# A nanobody interface with a PadR family regulator

The site on this bacterial PadR family transcriptional regulator posed a mixed chemical problem. Its helices exposed tyrosines and glutamates, while its strands set aliphatic side chains among charged ones. A binder had to cover nonpolar surface without leaving buried polar groups unpaired.

Target sequence: MYKELVMAKTNAAFMSGIPELVVLRLLSRSEMYGYELIRAIRLTSGESIVLAEGVVYPTLHGLEQRGLLKAKEKLVKGRLRVYYQTTAKGKKRLVELENDWHRINNGVEAILRRVVCQN

Starting nanobody: QGQLVESGGGLVQPGGSLRLSCADAGDISRYLLLAWYRQAPGKERELVARIRRNGSIKYADFVKGRFTISRDNAKSTLYLQMNSLKPEDTAMYYCARAVPDPSLGGETDYWGQGTRVTVSA

In silico complex, binder last:
């Protein structure tokens, strides 16, 4: 069992923030359409994070509504797609989420390593 | 793919009006974008107007308030009301839908066959 999966099952608030975190990070690096993003999440995480479109597209829509992403439609090689990119406001949110991730991860690691009577 | 059917085109004089319709038999709840594009002879296909799932609407600059995009979710139909038509609006008008497609591991787009709009004196 992956450590990440165990943490996800035991921290609902943490799981609710993971799609937003990874989406904002990847779209801060380059503009992508939804399928590119789903594939990028899977590949860059080494298959450890696989998010279905049923999670990713609502995340994209919510982030755009909050002004954290901007979106534009493009007709590229005859294909109509919606591309997304993280805004300046989104980059500020990304820093907050990364800080939250580190804090929660450090806390969980401390608990998992805790020994009796050493504190 | 032949699930988008445009209608309402025709011949009209400058200053006239037309209402285009696009019936969509597909699952409209899964679209990312509904759009009208047009293509004049010898030119590239260009955006006219689009509506996103969240209701956000955008018009091309050349519309200048003359066209209105709308949708009727109950009828799964996209509309384009075109007023104050000009000869330069002469084109084939296409309805388009961009959707996620999990069976293909990606996104896909659907286009209608188009409806011709001709504006001439």
């Amino acid at each position: 069992m992956y450590k990440e999966l165990v943490m996800a099952k035991t921290n609902a608030a943490f799981m609710s923030g993971i799609p937003e975190l990874v989406v904002l990070r990847l779209l801060s690096r380059s503009e992508m359409y939804g399928y590119e993003l789903i594939r990028a999440i899977r590949l860059t995480s080494g298959e450890s994070i696989v998010l279905a479109e049923g999670v990713v597209y609502p995340t994209l829509h919510g982030l755009e509504q909050r002004g954290l992403l901007k979106a534009k439609e493009k007709l590229v090689k005859g294909r109509l797609r919606v591309y997304y990119q993280t805004t300046a406001k989104g980059k500020k949110r990304l820093v907050e989420l990364e800080n939250d991730w580190h804090r929660i991860n450090n806390g969980v690691e401390a608990i998992l390593r805790r020994v009796v009577c050493q504190n | 793919q032949g699930q988008l059917v445009e209608s309402g085109g025709g011949l009209v004089q400058p200053g006239g009006s037309l209402r285009l319709s696009c019936a969509d038999a597909g699952d409209i709840s899964r679209y990312l974008l509904l759009a009208w594009y047009r293509q004049a002879p010898g030119k590239e296909r260009e955006l006219v107007a689009r509506i996103r799932r969240n209701g956000s609407i955008k018009y091309a600059d050349f519309v200048k308030g003359r066209f209105t995009i709308s949708r009727d979710n109950a009828k799964s139909t996209l509309y384009l009301q075109m007023n104050s038509l000009k000869p330069e609006d002469t084109a084939m008008y296409y309805c388009a839908r961009a959707v996620p497609d999990p069976s293909l591991g990606g996104e896909t787009d659907y286009w209608g066959q188009g409806t011709r709009v001709t504006v001439s004196a």

Structures and outcomes were computed, not measured, with each mutation judged by how a prediction model rated the interface. Numbering runs sequentially along each chain, and residues belong to the binder unless assigned to the target. Each variant was compared with the parent, the best design up to that point.

## CDR1 and the base of CDR3

The first mutation was L to T at position 32, where the CDR1 leucine lay against target Y57. The variant scored below the parent and had no reliable pose. The smaller, more polar threonine probably covered the ring less well.

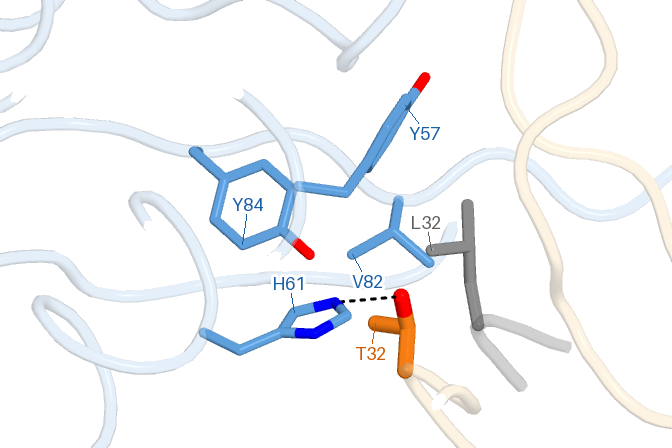
L to T at position 32 near target Y57 and H61, with the old side chain gray, the new one orange and target residues blue. Here and below, any dashes link polar atoms that lie close in one sampled model; the text follows the consensus of the predictions, so the two can differ.

R to S at position 30 was paired with A to L at position 98. R30 in CDR1 had no steady partner, and A98 in CDR3 grazed target L80. The calculation disfavored the pair. No dependable pose emerged, and these sparse contacts did not explain why.

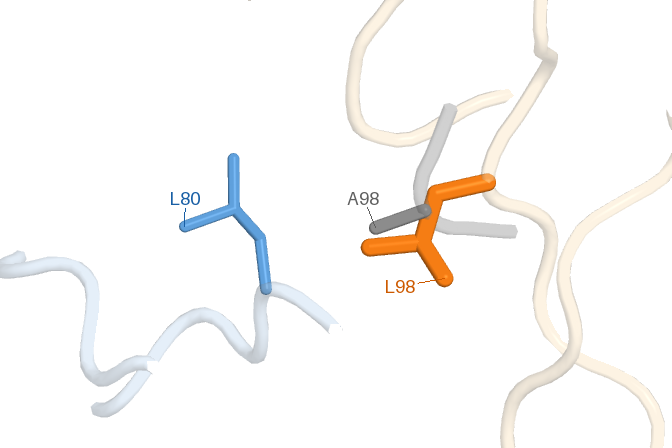
A to L at position 98 beside target L80.

## CDR2 and CDR3

R to K at position 50 and R to Y at position 52 changed CDR2. Both arginines formed salt bridges with target E73, and R52 also reached target E64 and the A71 backbone. By the model, this variant was less likely to bind. Its placement was uncertain, plausibly because the acidic patch was less well paired.

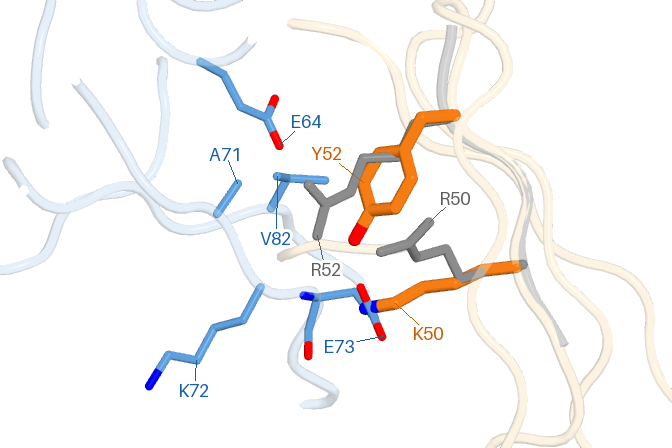
R to K at position 50 and R to Y at position 52, overlaid on the parent's pose near target E64 and E73.

In CDR3, G to V at position 106 accompanied E to I at position 107. G106 brushed target Y35, while E107 lay against target Y33 and Y57 and hydrogen-bonded to Y57 and the G34 backbone. The modelled interaction weakened, leaving no clear pose. Isoleucine's side chain cannot make those bonds, a possible cause.

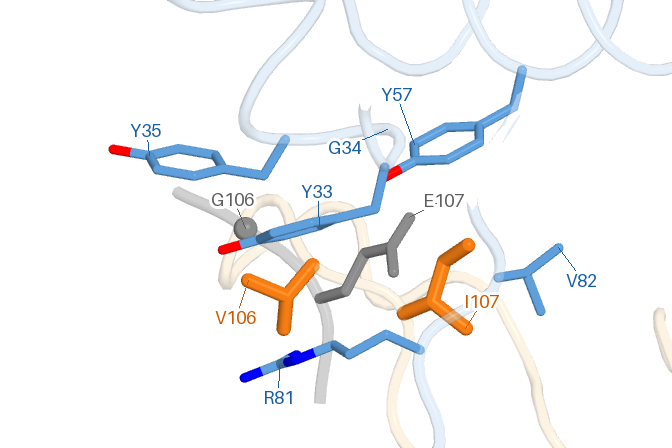
G to V at position 106 and E to I at position 107 near target Y33, Y35 and Y57.

R to Y at position 53 came with G to I at position 106; the old residues only skimmed target H61 and Y35, respectively. This variant scored far above the parent and replaced it. Y53 packed against target H61 and hydrogen-bonded to target E64, while I106 made only glancing contacts. Hydrogen bonds also appeared between the G105 backbone and target R39, and between E107 and the target V82 backbone. The tyrosine's fit may have helped, but neither mutation was isolated.

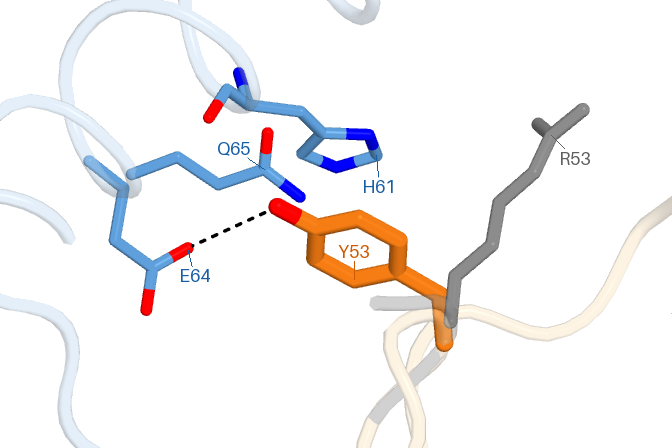
R to Y at position 53 near target H61, E64 and Q65.

G to V at position 105 altered the glycine whose backbone bonded to target R39. The calculation strongly disfavored it and found no reliable pose. A branched side chain may have crowded or strained the loop.

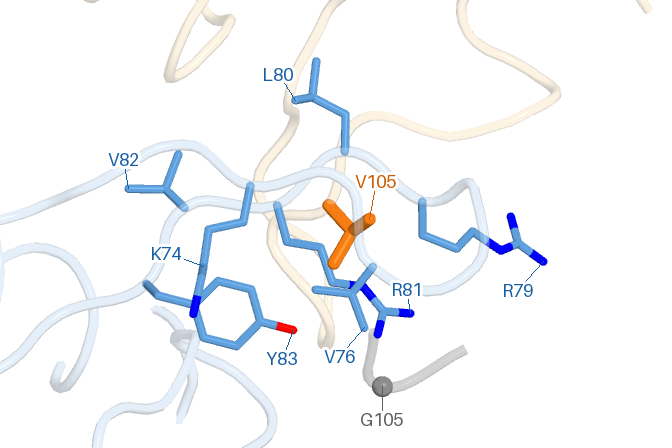
G to V at position 105, overlaid on the parent's pose near target R79, L80 and R81.

## The loops facing the target's strands and helices

L to A at position 33 was combined with A to L at position 98. L33 rested on target E73, L80 and V82, and A98 on target L80. The modelled interaction became much weaker, with no settled pose. The larger residue at 98 apparently could not replace packing lost at 33.

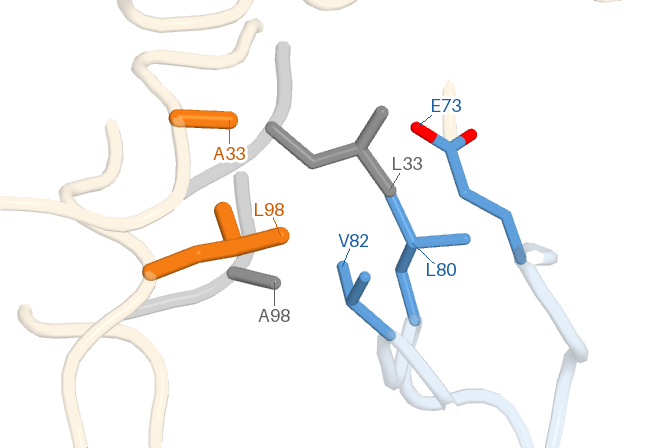
L to A at position 33 and A to L at position 98 near target E73, L80 and V82.

D to F at position 101 and I to V at position 106 changed residues that lightly touched target Y35, with I106 also grazing target Y33 and R81. The variant scored far below the parent and could not be placed reliably. Such light contacts left the loss unexplained.

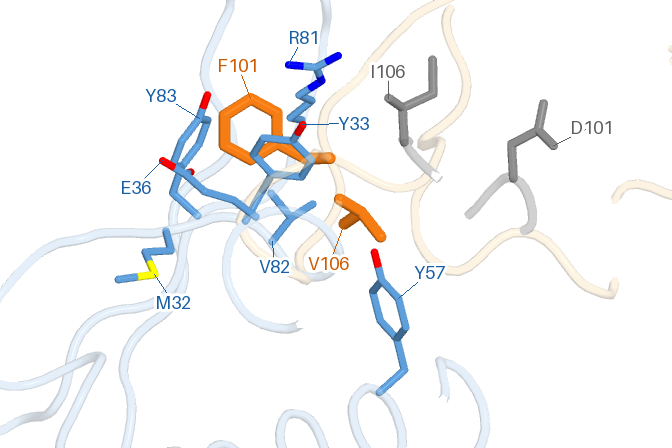
D to F at position 101 and I to V at position 106, overlaid on the parent's pose near target Y33, Y57 and R81.

A to L at position 98 was next paired with P to V at position 100, where the old residues met target L80 and Y57, respectively. The calculation favored this variant, which became the parent. L98 reached target L80 and R81, and V100 target E53 and Y57. I106 settled against target Y35 and D109 paired with target R81, although P102, G105 and W111 lost contacts. Broader packing probably helped, but the earlier losses with L98 suggested that its value depended on the accompanying mutations.

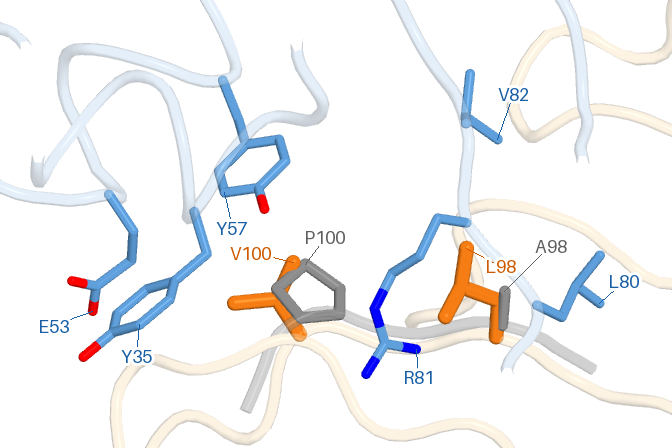
A to L at position 98 and P to V at position 100 near target E53, Y57, L80 and R81.

Y to L at position 53 replaced the ring lying against target H61. Binding became less likely, by the model. Leucine held no steady contact, suggesting that tyrosine's reach and flat ring suited this helix better.

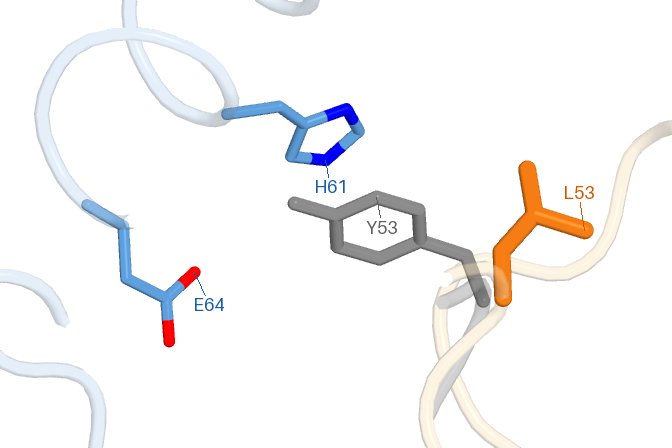
Y to L at position 53 near target H61 and E64.

R to Y at position 52 came with L to F at position 98. R52 formed a salt bridge with target E64 and a hydrogen bond with target Y84, while L98 covered target L80 and R81. The pair scored far below the parent and lacked a dependable pose. Lost charge pairing, crowding by phenylalanine or both could have been responsible.

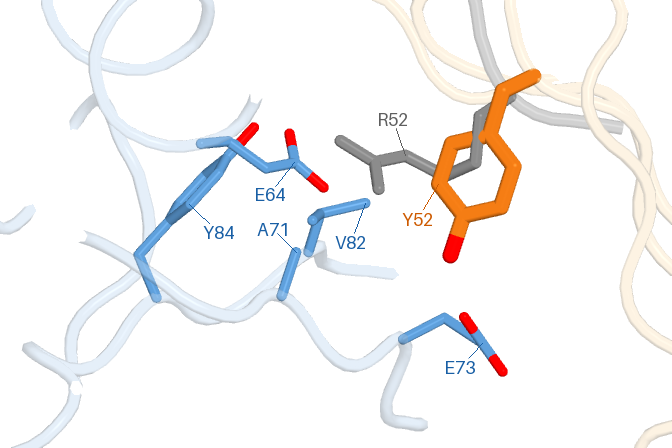
R to Y at position 52, overlaid on the parent's pose near target E64, E73 and Y84.

## The middle of CDR3 and CDR1

L to S at position 104 changed a CDR3 residue with no steady target contact. The modelled interaction grew stronger, and the mutation was carried forward. Serine only brushed target Y35, so contacts did not explain the gain; a small polar residue may have better suited an exposed position.

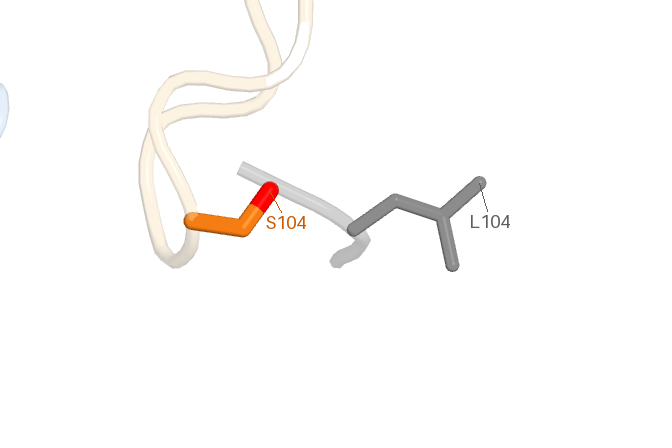
L to S at position 104, with the parent overlaid on the new pose and no target residue close enough to draw.

L to D at position 33 was joined by G to N at position 105. L33 lay against target L80 and V82, and the G105 backbone now hydrogen-bonded to target Y57. The calculation disfavored the variant. It adopted a different pose, with D33 grazing target H61, V82 and Y84, and N105 against target G34. A carboxylate probably suited the nonpolar patch poorly, though losing glycine may also have mattered.

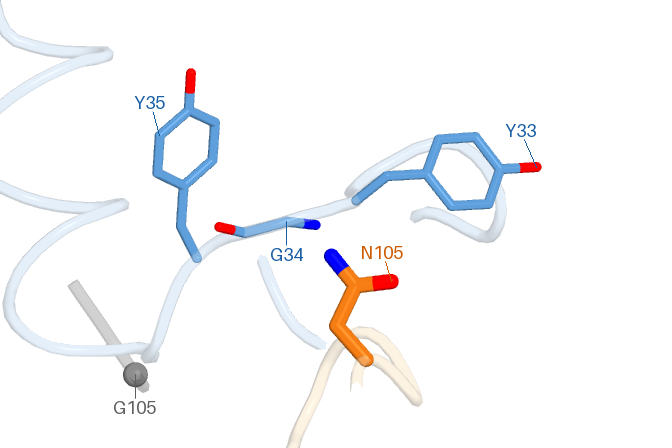
G to N at position 105 near target Y33, G34 and Y35, with the parent overlaid on the new pose.

S to D at position 104 and G to H at position 105 changed the serine near target Y35 and the glycine bonded to target Y57. The model rated binding much less likely and gave no clear pose. As with valine and asparagine, a side chain at 105 may have disturbed the loop, though the added charge could have contributed.

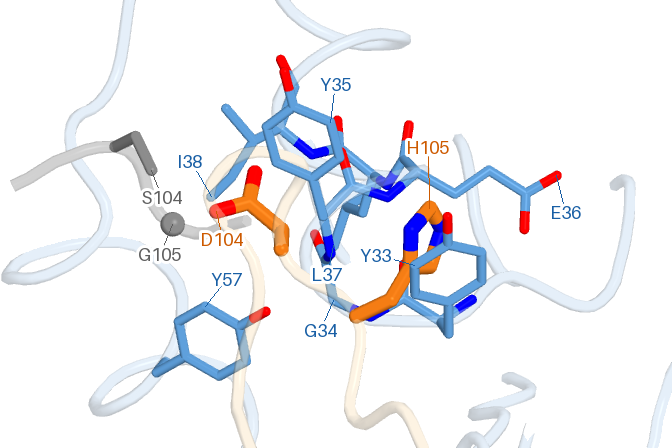
S to D at position 104 and G to H at position 105, overlaid on the parent's pose near target Y35 and Y57.

L to F at position 33 enlarged the residue covering target L80 and V82. This variant scored below the parent. F33 kept those partners and added target E73, but L47 and K58 lost their contacts with that glutamate, and E107 lost its backbone bond to target R81. New salt bridges from R52 and D109 apparently did not offset the ring's disturbance of its neighbors.

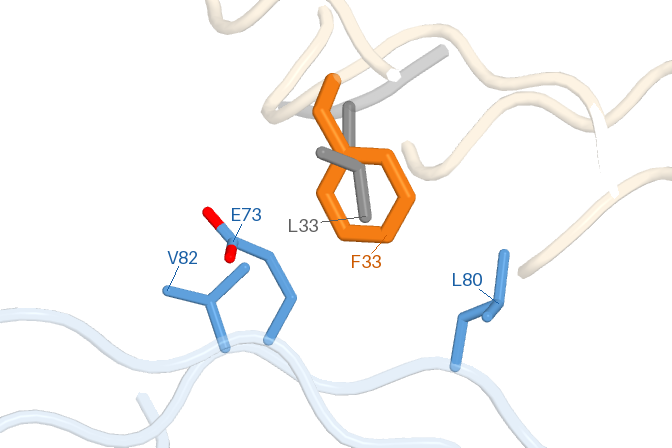
L to F at position 33 near target E73, L80 and V82.

G to W at position 105 accompanied E to M at position 107. Both old residues hydrogen-bonded to target Y57, and E107 also bonded to target G34, Y35 and R81. The modelled interaction weakened greatly. In a shifted pose, W105 met target I38, R42 and V50, and M107 met target R81 and V82. This packing seemed a poor substitute for the hydrogen bonds.

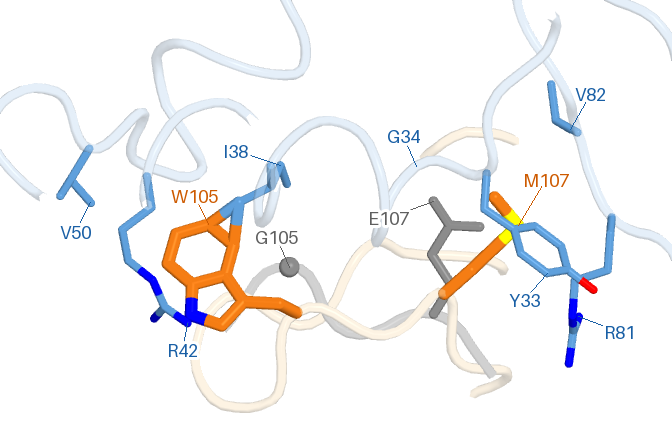
G to W at position 105 and E to M at position 107 near target I38, R42, R81 and V82.

R to L at position 30 was paired with V to I at position 100. R30 by now formed a salt bridge with target E53, and V100 rested on target Y57. The calculation strongly disfavored the pair. L30 only skimmed target E53 and Y57, while I100 met target I38 and made a backbone hydrogen bond to target Y57. The pose shifted, pulling framework Y37 off target L75 and L47 off target E73. Either lost charge or added bulk could have caused the movement.

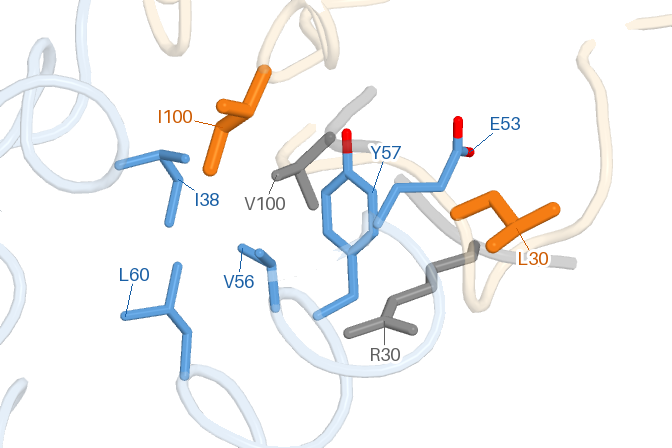
R to L at position 30 and V to I at position 100 near target I38, E53 and Y57, with the parent overlaid on the new pose.

## The whole interface

The best design carried Y53, L98, V100, S104 and I106. It scored far above the starting nanobody, with a confidently predicted interface.

Final sequence: QGQLVESGGGLVQPGGSLRLSCADAGDISRYLLLAWYRQAPGKERELVARIRYNGSIKYADFVKGRFTISRDNAKSTLYLQMNSLKPEDTAMYYCARLVVDPSSGIETDYWGQGTRVTVSA

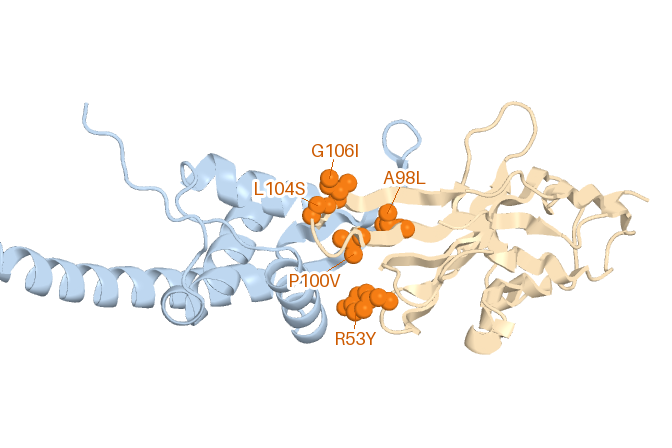
The final complex, with the target pale blue, the binder pale orange and side chains that differ from the start as orange spheres.

Over the target's strands, the predictions favored leucines at 33 and 98 against target L80, with framework Y37, R45 and W111 around target L75. On the helices they favored aliphatic L32 and V100 against target Y57, I106 against target Y35, and a tyrosine at 53 against target H61.

Complementary polar groups surrounded this packing: R30 faced target E53, R50 and K58 target E73, R52 target E64, and D109 target R81. E107 supplied hydrogen bonds, and its loop fared best with glycine at 105 and serine at 104.

The predictions disfavored variants that shrank, charged or enlarged L33, added a side chain at 105, or removed the charge at 30, 52 or 107. Much of this evidence came from paired mutations, so the preferences were clearest at positions 32, 33, 53, 104 and 105, which were also changed alone.